Scientist: The target is a putative tRNA (cytidine(34)-2'-O)-methyltransferase from Deferribacterales: MTLKVALFEPEIPQNTGNIARLCAGTDVELILIGKLGFSLSDKYLKRAGLDYWEYVTLHKVDTLEQFFSQFPDNIYEYAFLSKFGEKYYTEIPLSDNIITIFGNESSGLPEMIRDRFMDRLYRIPMNDKIRSQNLSNSVAIVLYDILRRNNFGGLF

The starting minibinder is: QKIFDEDKLTDGQFDAAMQMYGQLQQKLDEMRAQGASDEEIRQEFADARERIDAFQENALAENEANQ

Backbone model:
Amino acid sequence: MTLKVALFEPEIPQNTGNIARLCAGTDVELILIGKLGFSLSDKYLKRAGLDYWEYVTLHKVDTLEQFFSQFPDNIYEYAFLSKFGEKYYTEIPLSDNIITIFGNESSGLPEMIRDRFMDRLYRIPMNDKIRSQNLSNSVAIVLYDILRRNNFGGLF
Amino acid sequence: QKIFDEDKLTDGQFDAAMQMYGQLQQKLDEMRAQGASDEEIRQEFADARERIDAFQENALAENEANQ
Repeated sequence: MTLKVALFEPEIPQNTGNIARLCAGTDVELILIGKLGFSLSDKYLKRAGLDYWEYVTLHKVDTLEQFFSQFPDNIYEYAFLSKFGEKYYTEIPLSDNIITIFGNESSGLPEMIRDRFMDRLYRIPMNDKIRSQNLSNSVAIVLYDILRRNNFGGLF
Repeated sequence: QKIFDEDKLTDGQFDAAMQMYGQLQQKLDEMRAQGASDEEIRQEFADARERIDAFQENALAENEANQ
């Protein structure tokens, strides 16, 4: 089983850094889609204590269309995290190649994703006191549920 | 291939920019807790992004002038 986390146009560097650390510790690959909402150099990320980047298999694609081309859905099981999902994140199918896709901090995923992939939307259940979970928390919740269901293969 | 573009901020300017991003995350979390709408959240982010971009542009201009 391979597992990738994709972030659509992430906007807060601390969240992306936390996710990179999460990926580094789990052999999960990280995909950054589109324009980053921040500008940081590799040197700067290392100085800020985000030096886990050397352990991360990282992919950068400039557009959603390039993402679909490089990681086609006849090979990869897509799971989009969205508050509009009818299914819980715990219902994401285990498959040989899984990509979990998360929207950015301010706007989430583009509307067209909801229209094209209605049966691939999954949500993290929460009460009505908050509108959404922090991005890095969301990734950790979903990632470790999938890893747990795969018996933490390769981890100790 | 480089993951991120090289920026030319000094260490102090970087720390200030990172602090601005941290304050933005905290502000967005507070707004959500108070029941702010999705549109209010997007607008706050857009306004803060404009301030952070201006900070970085001014910082780079100062660094270039000091060369």

Colleague: All structures and outcomes here are computed predictions, not measurements.

Scientist: If we make Y21Q and Q25H in the binder, do we lose affinity?

Colleague: Yes, predicted affinity falls sharply. In the starting design's first helix, Y21 rests against target P13 and F38 and hydrogen-bonds to the G37 backbone, while Q25 bonds to target N15. The candidate cannot be placed reliably, and neither mutation can be blamed alone.

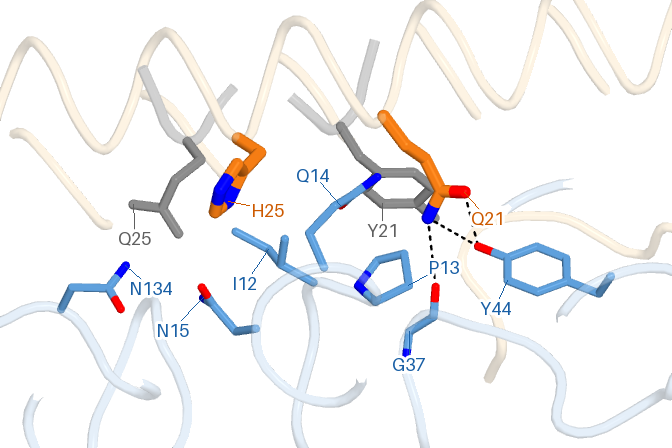
Y21Q and Q25H near target P13, N15 and G37, with old side chains gray, new ones orange and target residues blue. Throughout, dashed lines are the polar contacts of just the one model drawn; the text follows the consensus of the predictions, so the two can differ.

Scientist: Would ordering F14W with F45R give me a better binder?

Colleague: No, a worse one is predicted, with an uncertain pose. Originally F14 meets target L40 and Y44, and F45, in the second helix, meets target E11 and S106. Extra bulk or charge may fit these surfaces poorly.

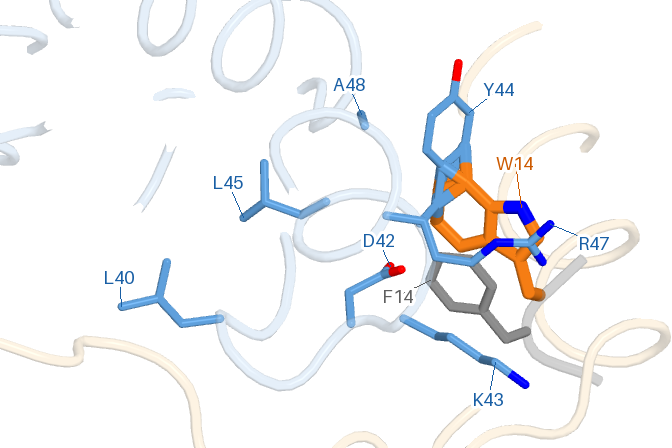
F14W near target L40, Y44 and R47.

Scientist: Is binding diminished in the I3Y candidate?

Colleague: No, predicted binding is about the same, so we keep the starting design. This loop residue trades target L58 for K35, L36 and G37. The pose shifts and binder F4 loses several hydrophobic contacts, perhaps cancelling the gains.

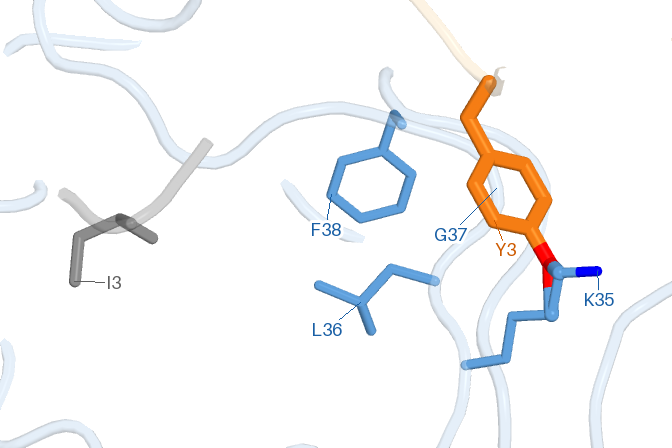
I3Y near target K35, L36 and G37, with the old binder overlaid on the new pose.

Scientist: Does E6W bind less or more avidly than the current lead?

Colleague: Far more avidly, by prediction, and it becomes the lead. The loop glutamate only grazes target S41, whereas tryptophan lies against P13, F38, S39 and Y44 in a shifted pose. Its broad ring probably suits this largely nonpolar patch.

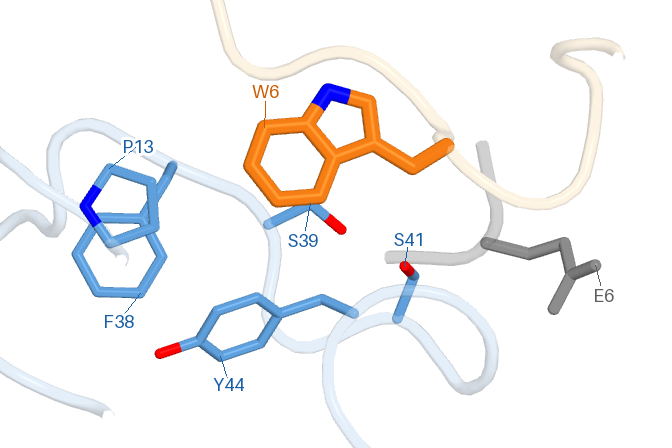
E6W near target P13, F38, S39 and Y44, with the old binder overlaid on the new pose.

Scientist: Do we lose affinity with D15E and G35Y?

Colleague: No, predicted affinity holds, and the lead stands. Either acid at binder position 15 pairs with target R47. The loop tyrosine reaches target D128 through R131, but added contact brings no evident net benefit.

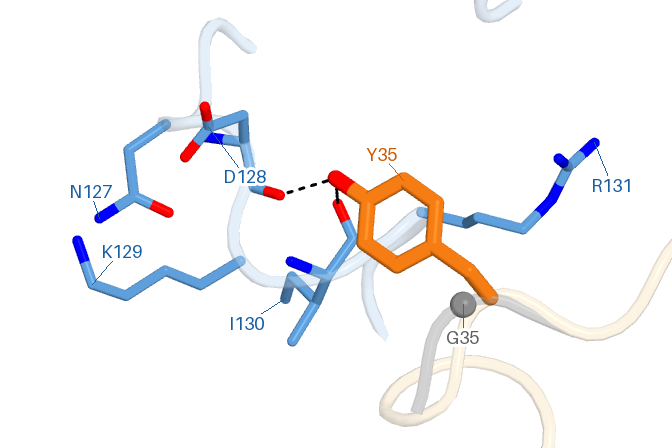
G35Y near target D128, K129, I130 and R131.

Scientist: Would D38E give me a better binder?

Colleague: No, an equivalent one is predicted, so D38 stays. Both acids form a salt bridge from the second helix to target K83, which apparently tolerates either length.

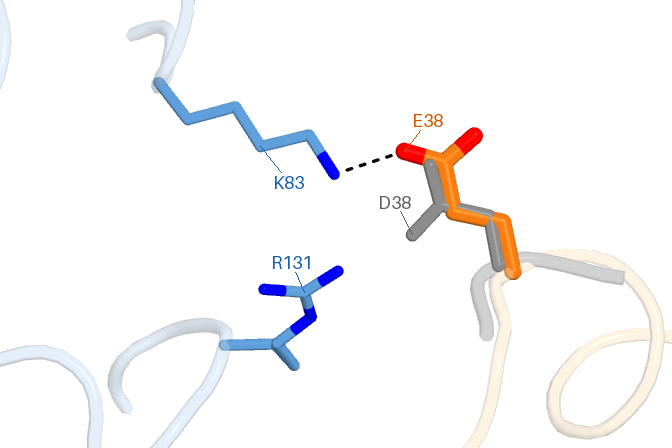
D38E near target K83 and R131.

Scientist: Is binding diminished with Y21N and R42S?

Colleague: Yes, greatly in the prediction, and no dependable pose emerges. In the lead, Y21 contacts target I12, P13 and G37, while R42 only brushes target S106 and S107. That makes the tyrosine the likelier cause, though this pair cannot establish it.

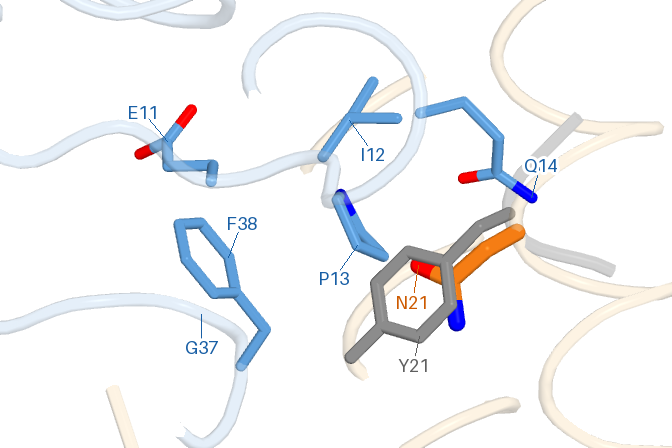
Y21N near target I12, P13 and G37.

Scientist: Does Y21N alone bind less or more avidly than the current lead?

Colleague: Far less avidly, by prediction, again without a trustworthy pose. Losing the tyrosine is enough. Asparagine is probably too short to cover target I12 and P13 while reaching the G37 backbone.

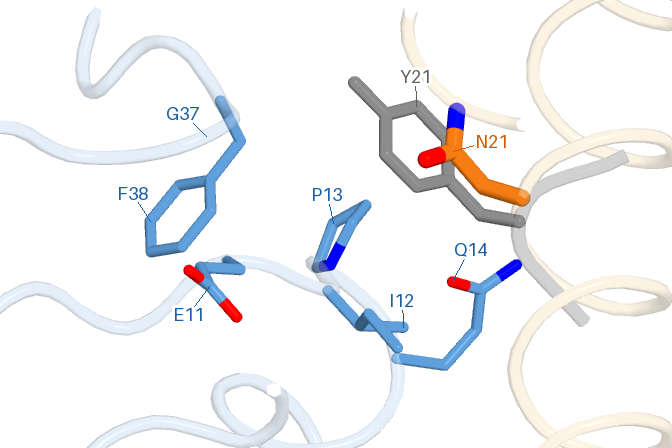
Y21N alone, near target I12, P13, G37 and F38.

Scientist: If we make D11E and G22D, do we lose affinity?

Colleague: Yes, predicted affinity falls. In the first helix, D11 bridges to both target K43 and R47; glutamate keeps only the R47 bridge, though it adds a backbone hydrogen bond with target Y44. Binder D22 bonds to target Q14, which glycine scarcely reaches. The lost charge pair may outweigh both additions.

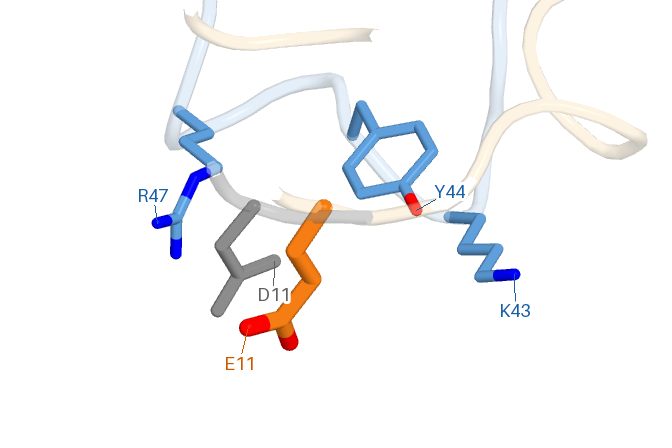
D11E near target K43, Y44 and R47.

Scientist: Would ordering I3N with A46K give me a better binder?

Colleague: Yes, a better one is predicted, and both carry forward. I3 only skims target L36 and S39, and neither N3 nor either residue at binder position 46 holds a lasting contact. Binder F4 gains a backbone hydrogen bond with target S39, which may help.

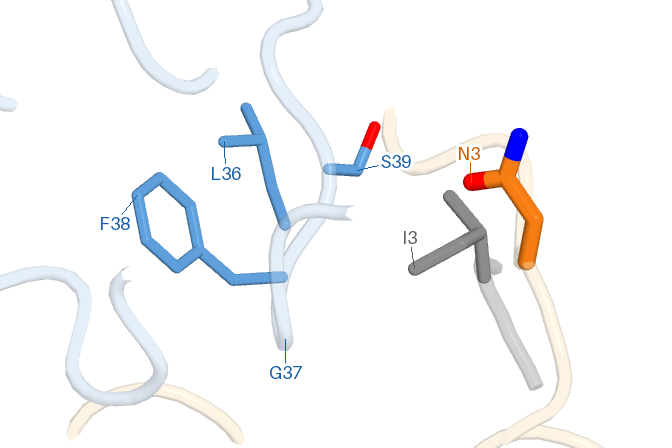
I3N near target L36 and S39.

Scientist: Is binding diminished with A17L, K27R and Q56L?

Colleague: No, predicted binding is enhanced, making this the current lead. None of these helical positions steadily touches the target before or after, and the new F4 bond and W6's contact with target P13 disappear. The contacts don't explain the gain.

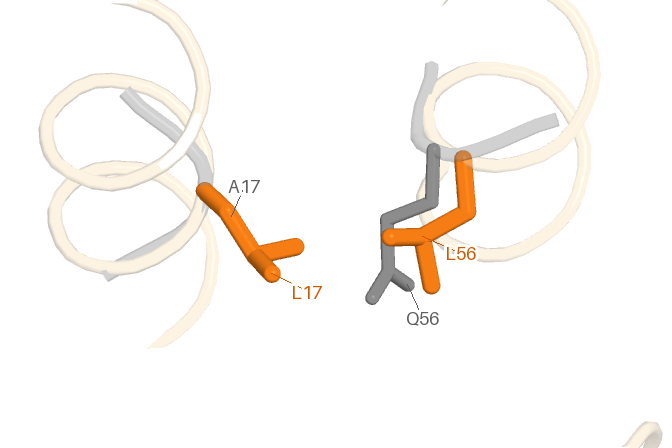
A17L and Q56L, with no target residue near enough to draw.

Scientist: Does a candidate with D7I, D29E and R32K bind less or more avidly?

Colleague: Far less avidly, as modelled. Binder K32 retains arginine's bonds to target E105 and S132, and binder E29 gains one to target N134. But isoleucine cannot reproduce loop residue D7's hydrogen bonds to the target backbone at D42 and K43. Binder L9, D11 and F14 also lose contacts with K43, suggesting that a local network unravels.

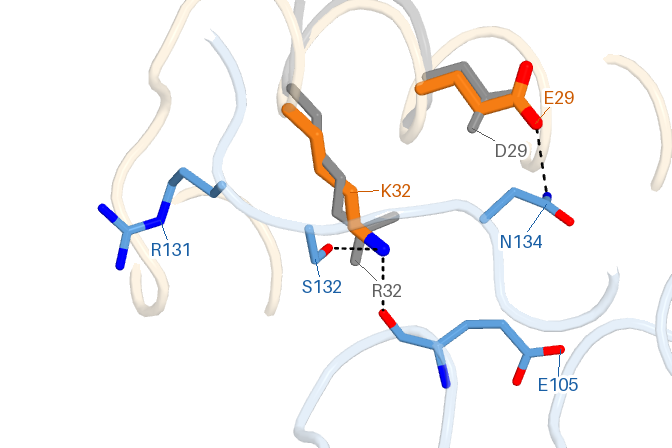
R32K and D29E near target E105, R131, S132 and N134.

Scientist: If we make W6F and Q25E, do we lose affinity?

Colleague: Yes, predicted affinity drops steeply. The smaller ring keeps target S39 and Y44 but loses F38, and neighboring binder D7 loses its bonds to the target backbone. Binder E25 keeps target I12 and N15 and adds a bond to N134. The loop changes look responsible, but the new charge could also hurt.

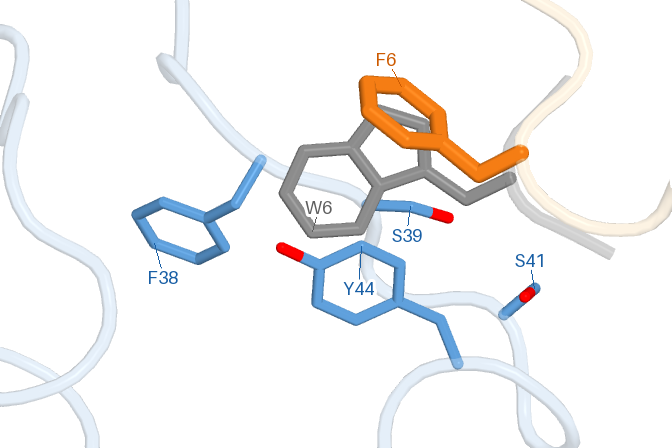
W6F near target F38, S39 and Y44.

Scientist: Would R27K with L28V give me a better binder than I have now?

Colleague: Yes, the prediction is better, and this becomes the lead, with the original K27 restored. Position 27 makes no stable target contact either way, and valine gives up leucine's faint touch on target I12. Binder F45 now also reaches target I12 and E105, possibly because the smaller valine leaves room.

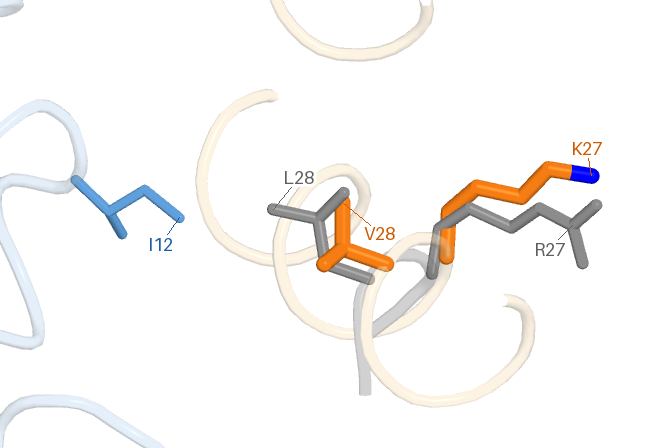
L28V and R27K, with target I12.

Scientist: Is binding diminished in the F45S candidate?

Colleague: Yes, predicted binding is diminished. Phenylalanine spreads across target E11, I12, E105 and S106. Serine hydrogen-bonds to E11 and S106 instead, and binder R49 loses its bond to target G37. The polar contacts apparently cannot replace the ring's packing.

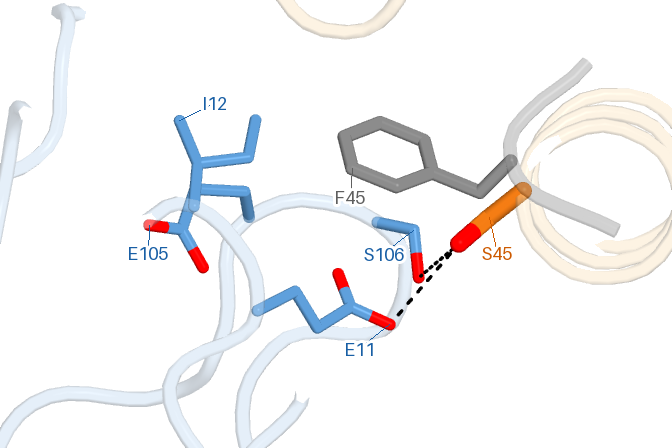
F45S near target E11, I12, E105 and S106.

Scientist: Does A54K bind less or more avidly than the current lead?

Colleague: About equally, by prediction, so A54 stays. Neither side chain at this second-helix position engages the target consistently, which probably explains the tolerance.

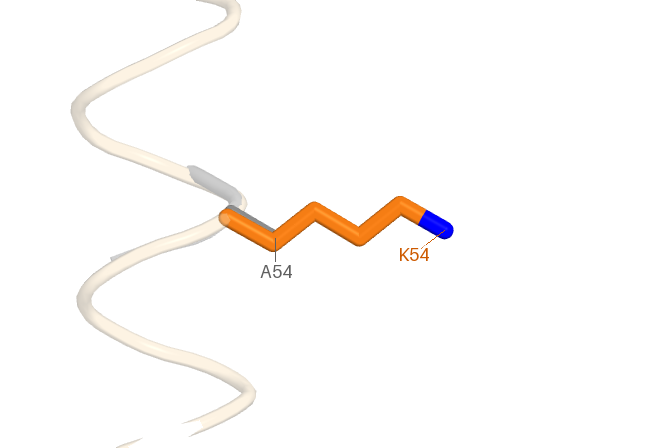
A54K, with no target residue close enough to show.

Scientist: Do we lose affinity with W6L and F45G?

Colleague: Yes, the predicted loss is large. Leucine contacts target Y44 in place of tryptophan's F38 and S39, while glycine leaves only a glancing touch on target S106. Removing both rings probably weakens two separate anchors.

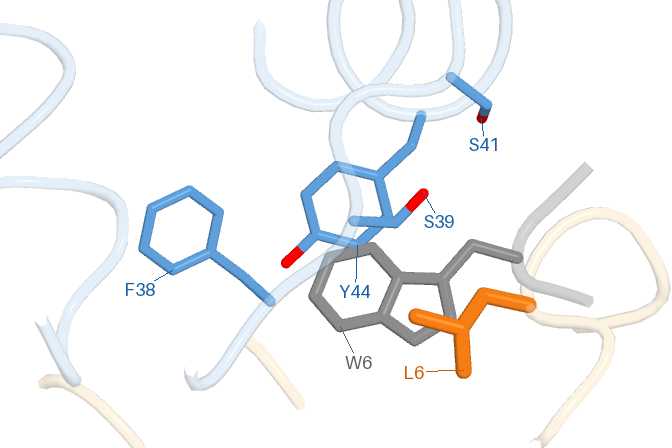
W6L near target F38, S39 and Y44.

Scientist: Would ordering Y21N with G22S give me a better binder?

Colleague: No, a far worse one is predicted. Asparagine still touches target P13 but loses the G37 backbone bond. Serine's new bond to target Q14 apparently cannot compensate, consistent with Y21N alone.

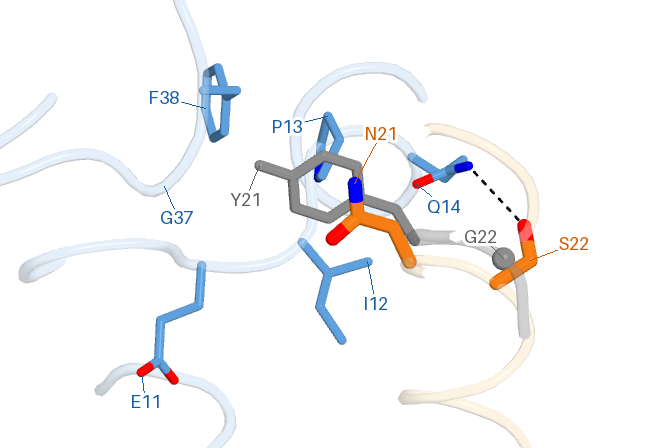
Y21N and G22S near target P13, Q14 and G37.

Scientist: Is binding diminished with D11M and F45Y?

Colleague: Yes, predicted binding is greatly diminished. Methionine still lies against target R47 but, being uncharged, forfeits the bridges to K43 and R47. Tyrosine keeps target I12, E105 and S106 but loses E11. The missing charge, the added hydroxyl or both may be responsible.

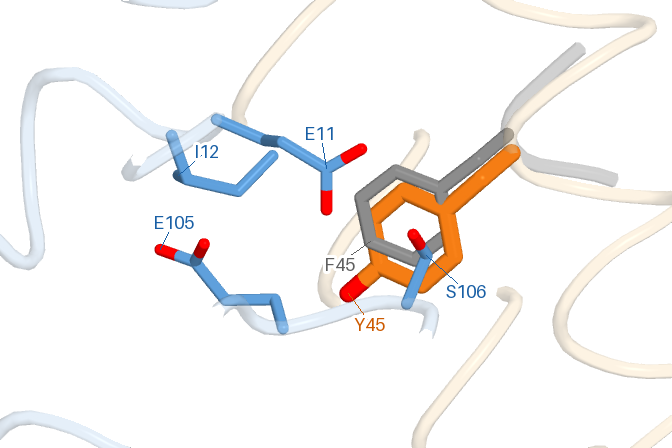
F45Y near target E11, I12, E105 and S106.

Scientist: Which design comes out best overall?

Colleague: The one carrying I3N, E6W, A17L, L28V, A46K and Q56L. It is predicted to bind far better than the start, with a confidently modelled interface: QKNFDWDKLTDGQFDALMQMYGQLQQKVDEMRAQGASDEEIRQEFKDARERIDAFLENALAENEANQ

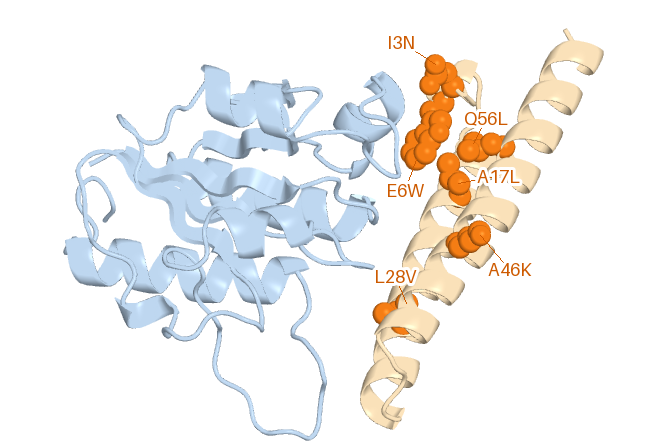
The final complex, with the target pale blue, the binder pale orange and side chains that differ from the start as orange spheres.

Scientist: What does this target want from a binder?

Colleague: The predictions favor three aromatic anchors, each supported by a single mutation: binder W6 on target F38 and S39, binder Y21 on target P13 and G37, and binder F45 across target E11, I12, E105 and S106.

They also favor aspartates at binder positions 7 and 11, facing target D42, K43 and R47, though that evidence comes from combined mutations. Either acid appears to serve at positions 15 and 38, opposite target R47 and K83. Binder Q25, R32 and R49 supply further hydrogen bonds, whose individual value is untested.

The predictions argue against shrinking the anchors, trading their packing for small polar groups, or making those two aspartates hydrophobic. Extra contacts alone need not improve predicted binding, while changes outside the direct interface sometimes do.